Biochemist: The target is Pleiotropic regulator of exopolysaccharide synthesis: MLNLMTLLGELAQLLHIKASDLQEEHPHLSLYKQLNKTNKKKVDELTHDLLMKQKVVPLFSVHVLDNVALSAGQGNGFWDEYETKEVFTDKEYLYDVATWIDGHSMEPVYQDGEVALIREGGFDYNGAVYAIAWNEQVYIKKVYLEKNGYRLVSINDSYSDKFAPVEDNPKIVGKIVGNFMPIEQ

The starting binder is: DNDGRLVAFATLIDPDSGDTATVDVFADGSYIVIVFDKNGNVIEEWSDRVEVDEKTRDPKYLVVKVLNAVKDRLRKQGKKFFSPSAYVIPPNQ

Here is the predicted structure of the unmutated complex.
Amino acid sequence: MLNLMTLLGELAQLLHIKASDLQEEHPHLSLYKQLNKTNKKKVDELTHDLLMKQKVVPLFSVHVLDNVALSAGQGNGFWDEYETKEVFTDKEYLYDVATWIDGHSMEPVYQDGEVALIREGGFDYNGAVYAIAWNEQVYIKKVYLEKNGYRLVSINDSYSDKFAPVEDNPKIVGKIVGNFMPIEQ
Amino acid sequence: DNDGRLVAFATLIDPDSGDTATVDVFADGSYIVIVFDKNGNVIEEWSDRVEVDEKTRDPKYLVVKVLNAVKDRLRKQGKKFFSPSAYVIPPNQ
């Protein structure tokens, strides 16, 4: 709002026309004209500052767990006590925990070295991609619930299915809700 | 190349002490760091430079490289700073 009034005034002055001719759809210019010089300067400074902040492109930090399998043994929401690596991305994600994608079994959708973003929760439906803790490791796979355990299916056709029987106490960490290659040097 | 142009900036936080730091990053790889205590007093200030290569000519990679160097220096002092975010300034239009 304040930025538009200052820009209209400056544009009108450059074009040698009335600001009202430019701002027929923006009634706040008449208020700006009523300000004294000191208060016009305050509006101009705020407008400039806000415009500059609008032009920056944010990078978002993500804290990635080094070993989600050890963390999963402690139950949901116990991530704060484990070491993380801080990485950056140019998108903002809604997630609960982040981990590394290690290997090629979920290519081409998930690449080796990417960050996987997990929304914590249990199993809810077949065929979604989950992080699952089994055999002291975390697997990122398409998961199918069967009578006696989980079938773990790789997106990469070169990898065969795995079966995590209920006797091994496999634990769904949560659903994968995003992935990105981190901004690193 | 706009050597000497501000291309990115960030704020770092040490949650244990409440200390903060500001980092301004320039296109030539130079950067300026100012560290403040929880009351806003300047604790430390320095300038340094990282090498800019083909990848780090892109400011998003350059700022991450600088932040890693800054965090490494502060970690050697026993300070654990994190960067909640960083900001890239696009080229002039």
């Amino acid at each position: 709002m304040l930025n538009l009034m200052t820009l209209l005034g400056e544009l009108a002055q450059l074009l040698h026309i009335k600001a009202s001719d430019l701002q027929e759809e923006h009634p706040h210019l008449s208020l700006y004209k009523q300000l004294n010089k000191t208060n016009k300067k305050k509006v101009d400074e705020l407008t400039h500052d806000l415009l500059m902040k609008q032009k920056v492109v944010p990078l978002f930090s993500v804290h990635v767990l080094d070993n989600v399998a050890l963390s999963a043994g402690q139950g949901n929401g116990f991530w704060d006590e484990y070491e993380t690596k801080e990485v950056f991305t140019d998108k903002e994600y809604l997630y609960d925990v982040a981990t590394w994608i290690d290997g090629h079994s979920m290519e081409p959708v998930y690449q080796d070295g990417e960050v996987a973003l997990i929304r914590e929760g249990g199993f809810d439906y077949n065929g979604a991609v989950y992080a699952i803790a089994w055999n002291e490791q975390v697997y990122i796979k398409k998961v199918y619930l069967e009578k006696n355990g989980y079938r773990l299916v790789s997106i990469n056709d070169s990898y065969s299915d795995k079966f995590a029987p209920v006797e091994d106490n496999p634990k769904i960490v949560g659903k994968i809700v995003g992935n990105f290659m981190p901004i690193e040097q | 190349d706009n050597d000497g142009r501000l291309v990115a900036f960030a704020t770092l936080i040490d949650p244990d002490s409440g200390d903060t730091a500001t980092v301004d990053v320039f296109a030539d790889g130079s950067y300026i760091v100012i560290v403040f205590d929880k009351n806003g007093n300047v604790i430390e200030e320095w300038s340094d430079r990282v090498e800019v290569d083909e990848k780090t000519r892109d400011p998003k990679y350059l700022v991450v490289k600088v932040l890693n160097a800054v965090k490494d220096r502060l970690r050697k002092q026993g300070k654990k700073f994190f960067s909640p975010s960083a900001y890239v300034i696009p080229p002039n239009q």

Structural biologist: Every structure and binding effect here is computed rather than measured.

Biochemist: Can the variant with D to E at binder position 3 out-bind the starting design?

Structural biologist: Yes, it is predicted to, and it becomes the running best. Neither loop residue steadily touches the target, so the cause is unclear. Elsewhere, binder L6, F9 and D24 engage target K53, while binder P84 and P90 lose contacts.

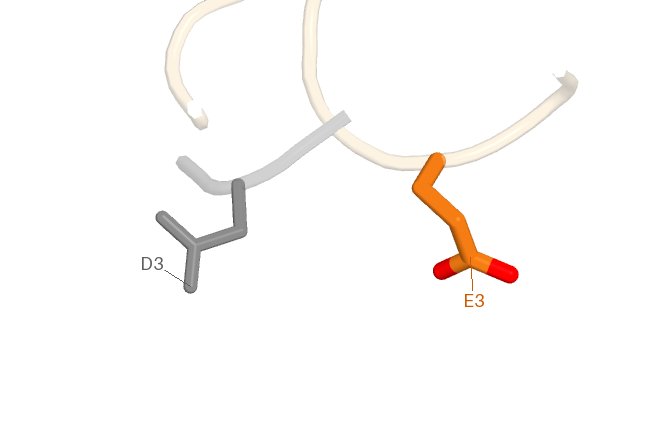
D to E at position 3, with the old binder overlaid, old side chain gray and new orange; target residues, blue in close-ups, are too distant to appear. Dashes in these pictures mark polar contacts in a single prediction; a bond that most other predictions lack is treated as absent in the text.

Biochemist: Would K to R at position 65, with Y to K at 87, compromise the binder's hold?

Structural biologist: Unlikely; the predicted hold stays about the same, so neither is kept. R65 only grazes target Q185, which lysine packed against. K87 retains tyrosine's contact with target V56 but loses P58.

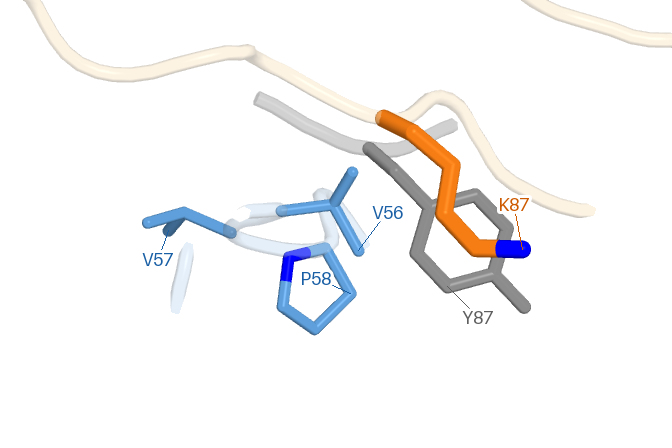
Y to K at position 87, beside target V56, V57 and P58.

Biochemist: What does Y to Q at position 87, with I to V at 89, do to the complex's strength?

Structural biologist: It greatly weakens it, by prediction. In the binder's fifth strand, Y87 packed against target V56 and P58, and I89 against target M52. The variant has no reliable pose, and I can't separate the changes.

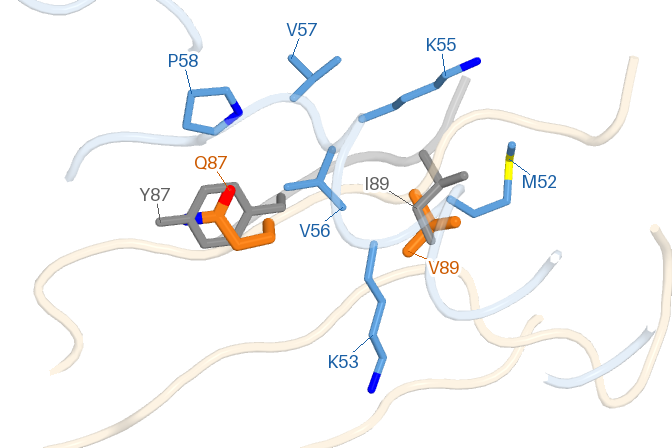
Y to Q at 87 and I to V at 89, near target M52, K53 and K55 through P58.

Biochemist: Does F to I at position 9 push affinity up or down?

Structural biologist: Down, in the prediction. In the binder's first strand, F9 lies against target K53 and V56. Isoleucine holds neither, and binder L6 and D24 also release K53. The ring's reach and broad face probably matter.

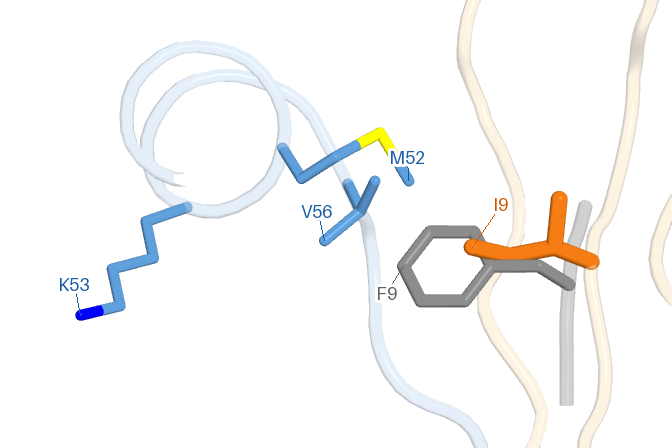
F to I at position 9, with target M52, K53 and V56.

Biochemist: Can N to D at position 68, with S to A at 83, beat the running best?

Structural biologist: No, it is predicted to fall short. Binder helix residue 68 loses its faint touch on target Q185. A83 keeps serine's backbone hydrogen bond to target E86 and packing against F88, and adds a bond to S61. Elsewhere, binder K60 loses its salt bridge to target D90. Either change could be responsible.

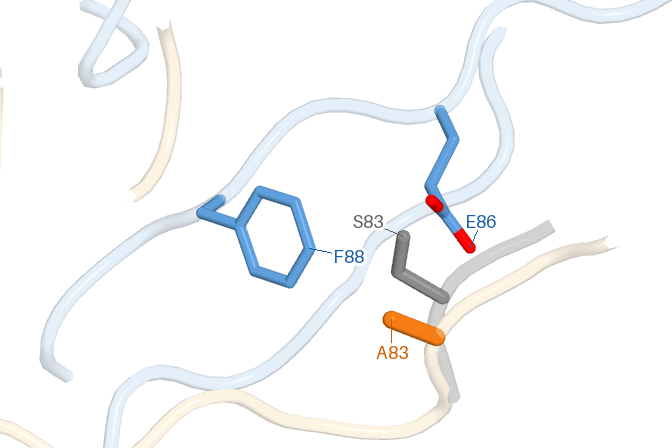
S to A at position 83, beside target E86 and F88.

Biochemist: Would A to V at position 86 loosen the binder's hold?

Structural biologist: Unlikely; the modelled hold tightens, and this becomes the running best. Valine keeps alanine's backbone pairing and packing with target L59, and also reaches target F88. Its branched side chain suits a strand and probably fills that hydrophobic space better.

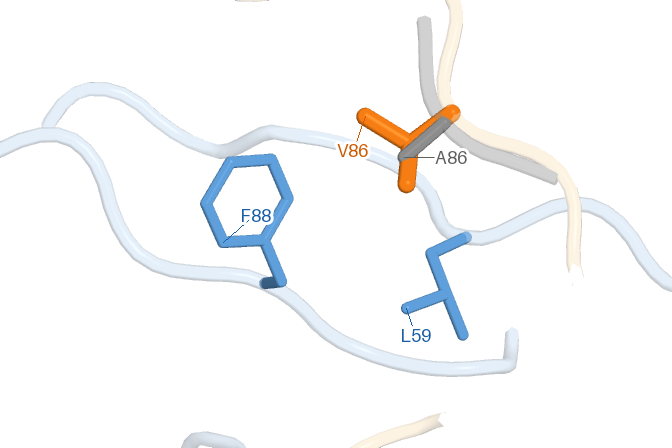
A to V at position 86, old binder overlaid, with target L59 and F88.

Biochemist: What does L to M at position 6 do to the complex?

Structural biologist: It weakens it, computationally. In the running best, this loop leucine no longer has a steady target contact, and methionine makes none either, so contacts don't explain the loss.

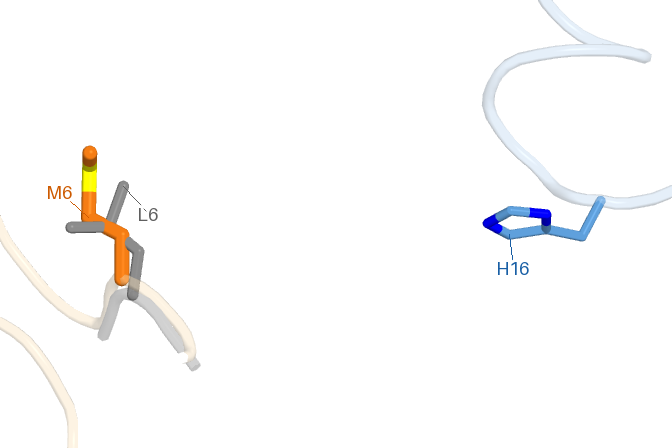
L to M at position 6, near target H16.

Biochemist: Which way does F to R at position 36, with S to A at 83, move affinity?

Structural biologist: Up, as predicted, and both enter the running best. Position 36, in the binder's third strand, has no steady target contact either way. A83 preserves the backbone bond to target E86 and packing against F88. The hydroxyl seems dispensable, but neither change can claim the gain.

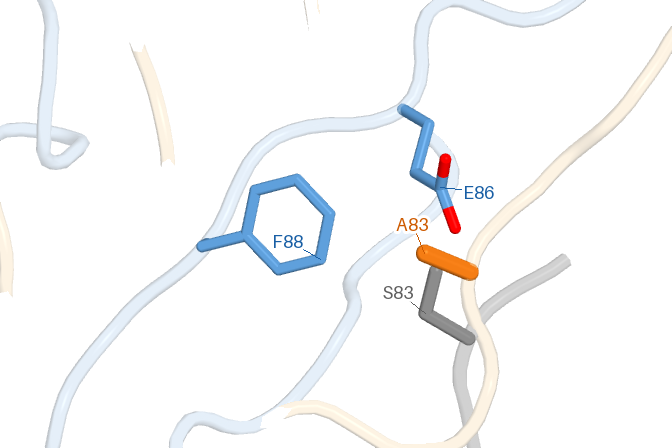
S to A at position 83, with target E86 and F88.

Biochemist: Can Y to V at position 87, with V to M at 88, out-bind the running best?

Structural biologist: No, its predicted binding falls far short. V87 keeps target V56 but loses P58. M88 retains the backbone pairing with target V57 and packing against L59, and adds packing against V57. Binder F9, however, loses target K53 and V56, so the pair may disturb the neighboring packing.

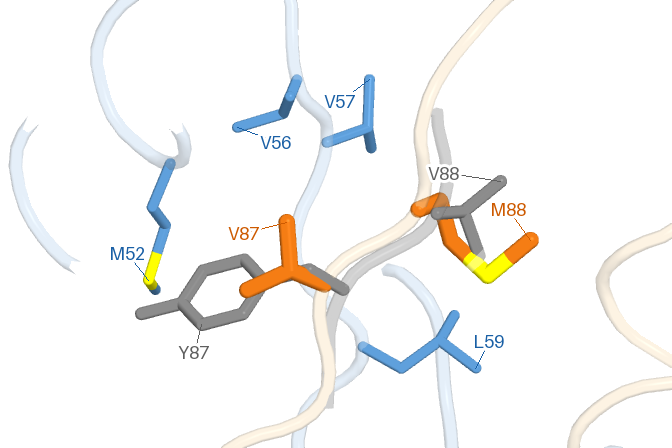
Y to V at 87 and V to M at 88, old binder overlaid, with target M52, V56, V57 and L59.

Biochemist: Would V to A at position 88 compromise the hold?

Structural biologist: Unlikely; the computed hold is about the same, and valine stays. Alanine loses the packing against target L59 but keeps the backbone pairing with V57, which may matter more. Binder R75 gains a salt bridge to target E83, while binder K60 loses its bridge to target D90.

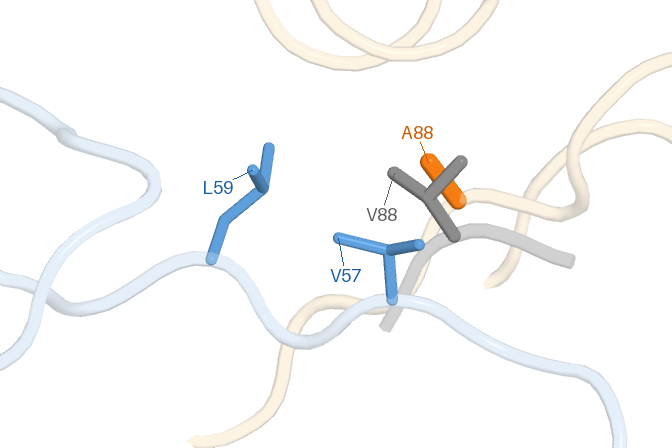
V to A at position 88, beside target V57 and L59.

Biochemist: How does K to H at position 60 affect the complex's strength?

Structural biologist: It is predicted to weaken it. Both helix residues pack against target L59 and I183, but only lysine forms a salt bridge with target D90. Histidine is shorter and mostly uncharged, which plausibly explains the loss.

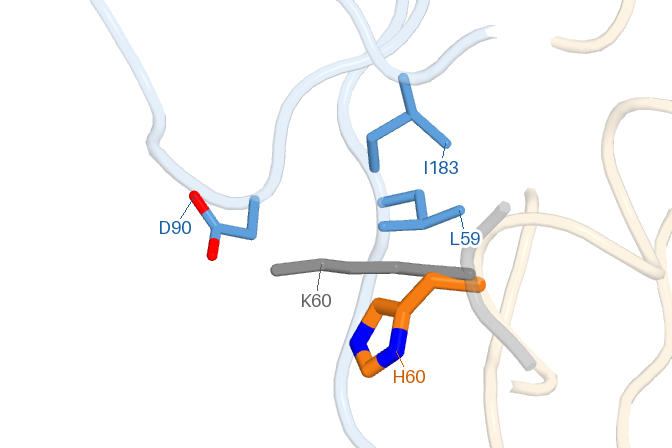
K to H at position 60, with target L59, D90 and I183.

Biochemist: Does Y to Q at position 87, alone, push affinity up or down?

Structural biologist: Neither direction, the prediction suggests, so tyrosine stays. Glutamine also packs against target V56 and P58, making a ring seem unnecessary. That casts suspicion on I to V at 89, or the combination, in the earlier pair, although the background has since changed.

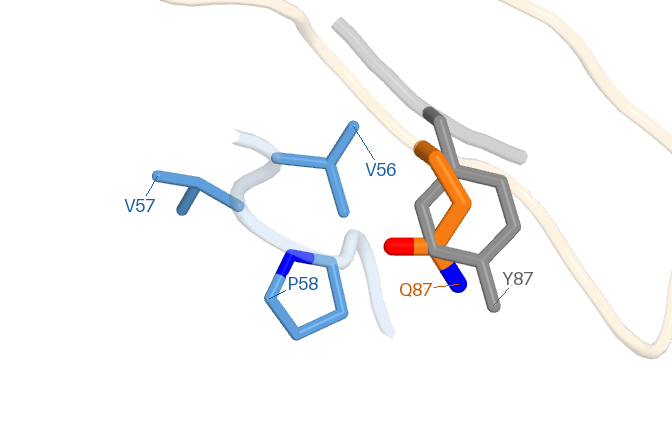
Y to Q at position 87, beside target V56, V57 and P58.

Biochemist: Can S to T at position 17, with P to E at 84, beat the running best?

Structural biologist: Yes, by prediction, and both are carried forward. Loop position 17 has no steady target contact either way. E84 loses proline's faint touch on target E86, and binder L67 stops packing against target F88. The contacts don't explain the improvement.

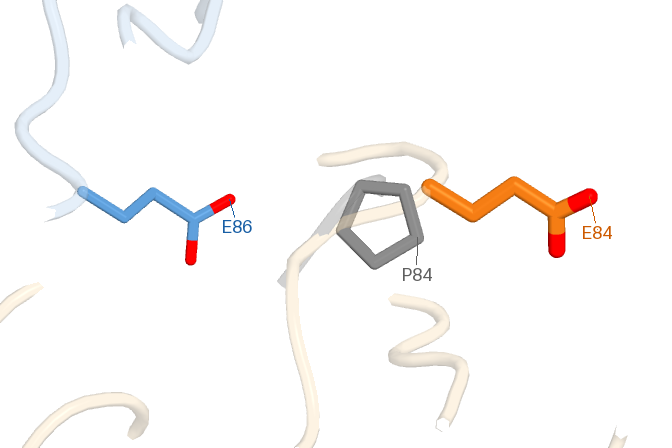
P to E at position 84, near target E86.

Biochemist: Would L to N at position 67 compromise the hold?

Structural biologist: Yes, the predicted hold loosens. This helix leucine now only brushes target F88; asparagine has no steady contact, and binder K80 loses its salt bridge to target E83. A polar residue with little liking for helices might unsettle the binder here.

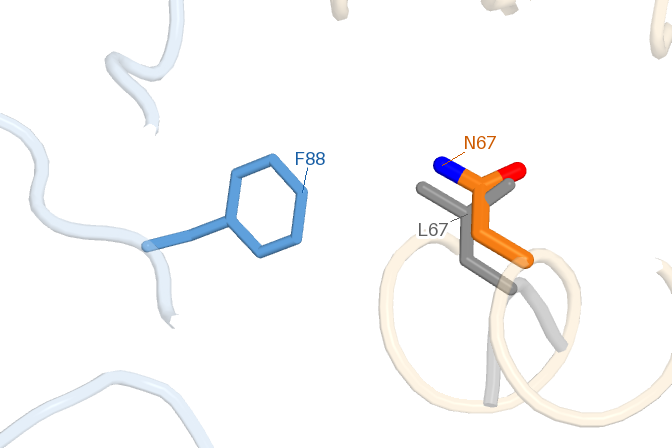
L to N at position 67, near target F88.

Biochemist: What does V to Y at position 86 do to the complex?

Structural biologist: It weakens it severely in the model, leaving no trustworthy pose. Valine pairs with target L59's backbone and nestles against L59 and F88. Since alanine also fits, tyrosine is probably too bulky.

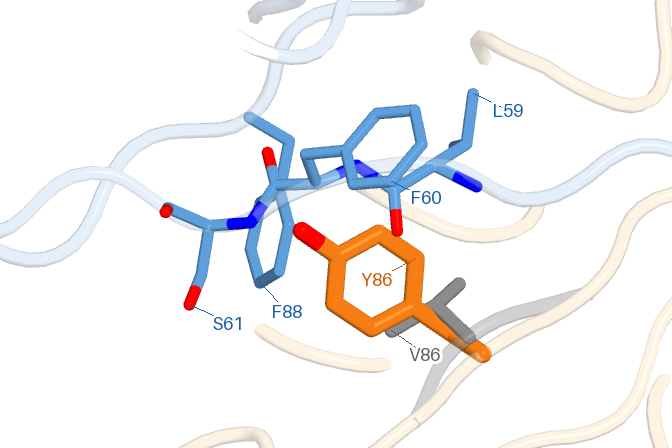
V to Y at position 86, laid onto the earlier pose, with target L59, F60, S61 and F88.

Biochemist: Where does K to R at position 71, with F to L at 81, take affinity?

Structural biologist: Down, as computed. R71 keeps the binder helix's salt bridge to target E86, and loop residue 81 skims E86 either way. Binder K80 loses its bridge to target E83, which may contribute, but I can't single out either change.

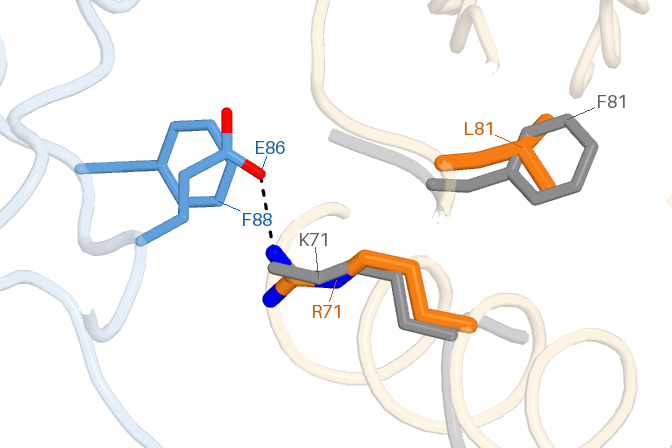
K to R at 71 and F to L at 81, with target E86 and F88.

Biochemist: Can A to S at position 83, with V to S at 88, out-bind the running best?

Structural biologist: No, it is predicted to fall far short. S83 still hydrogen-bonds to target E86 and packs against F88. S88 keeps the backbone pairing with target V57 but loses L59. Binder K80 and F82 also lose target E83 and E86, respectively. Alanine at 88 lost L59 without penalty, so I suspect serine's polarity there, though that change isn't isolated.

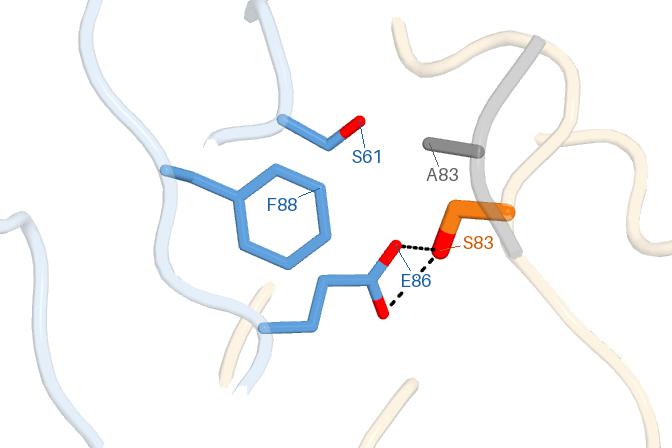
A to S at position 83, with target S61, E86 and F88.

Biochemist: Which design is best overall?

Structural biologist: The one with E3, T17, R36, A83, E84 and V86, predicted to bind far better than the start, with a confidently modelled interface: DNEGRLVAFATLIDPDTGDTATVDVFADGSYIVIVRDKNGNVIEEWSDRVEVDEKTRDPKYLVVKVLNAVKDRLRKQGKKFFAESVYVIPPNQ

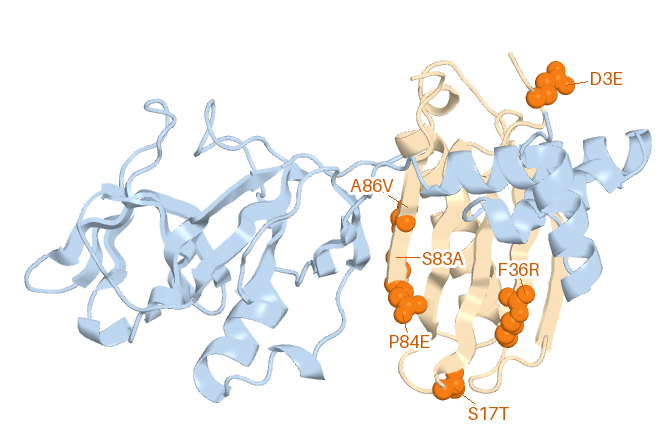
The final complex, target pale blue and binder pale orange, with side chains that differ from the start as orange spheres.

Biochemist: What does this target want from a binder?

Structural biologist: The predictions favor a strand whose positions 86 and 88 pair with the backbone of target L59 and V57. Position 86 prefers a compact hydrophobe, valine, against target L59 and F88. Position 88 accepts valine or alanine, and 87 tyrosine or glutamine over target V56 and P58. Alongside, they favor a small residue at binder 83, isoleucine at 89 against target M52, and phenylalanine at 9 against target K53 and V56.

On the binder's helix, Y61 and V64 cover target I183, and leucine is preferred to asparagine at 67. Positive side chains meet the target's acids: binder K60 reaches D90, binder K71 reaches E86, and binder R75 and K80 reach E83.

The predictions argue against bulk at binder 86, isoleucine at 9, histidine at 60 and methionine at 6. Methionine or serine at 88 and valine at 89 are also suspect, though each appears only alongside another change.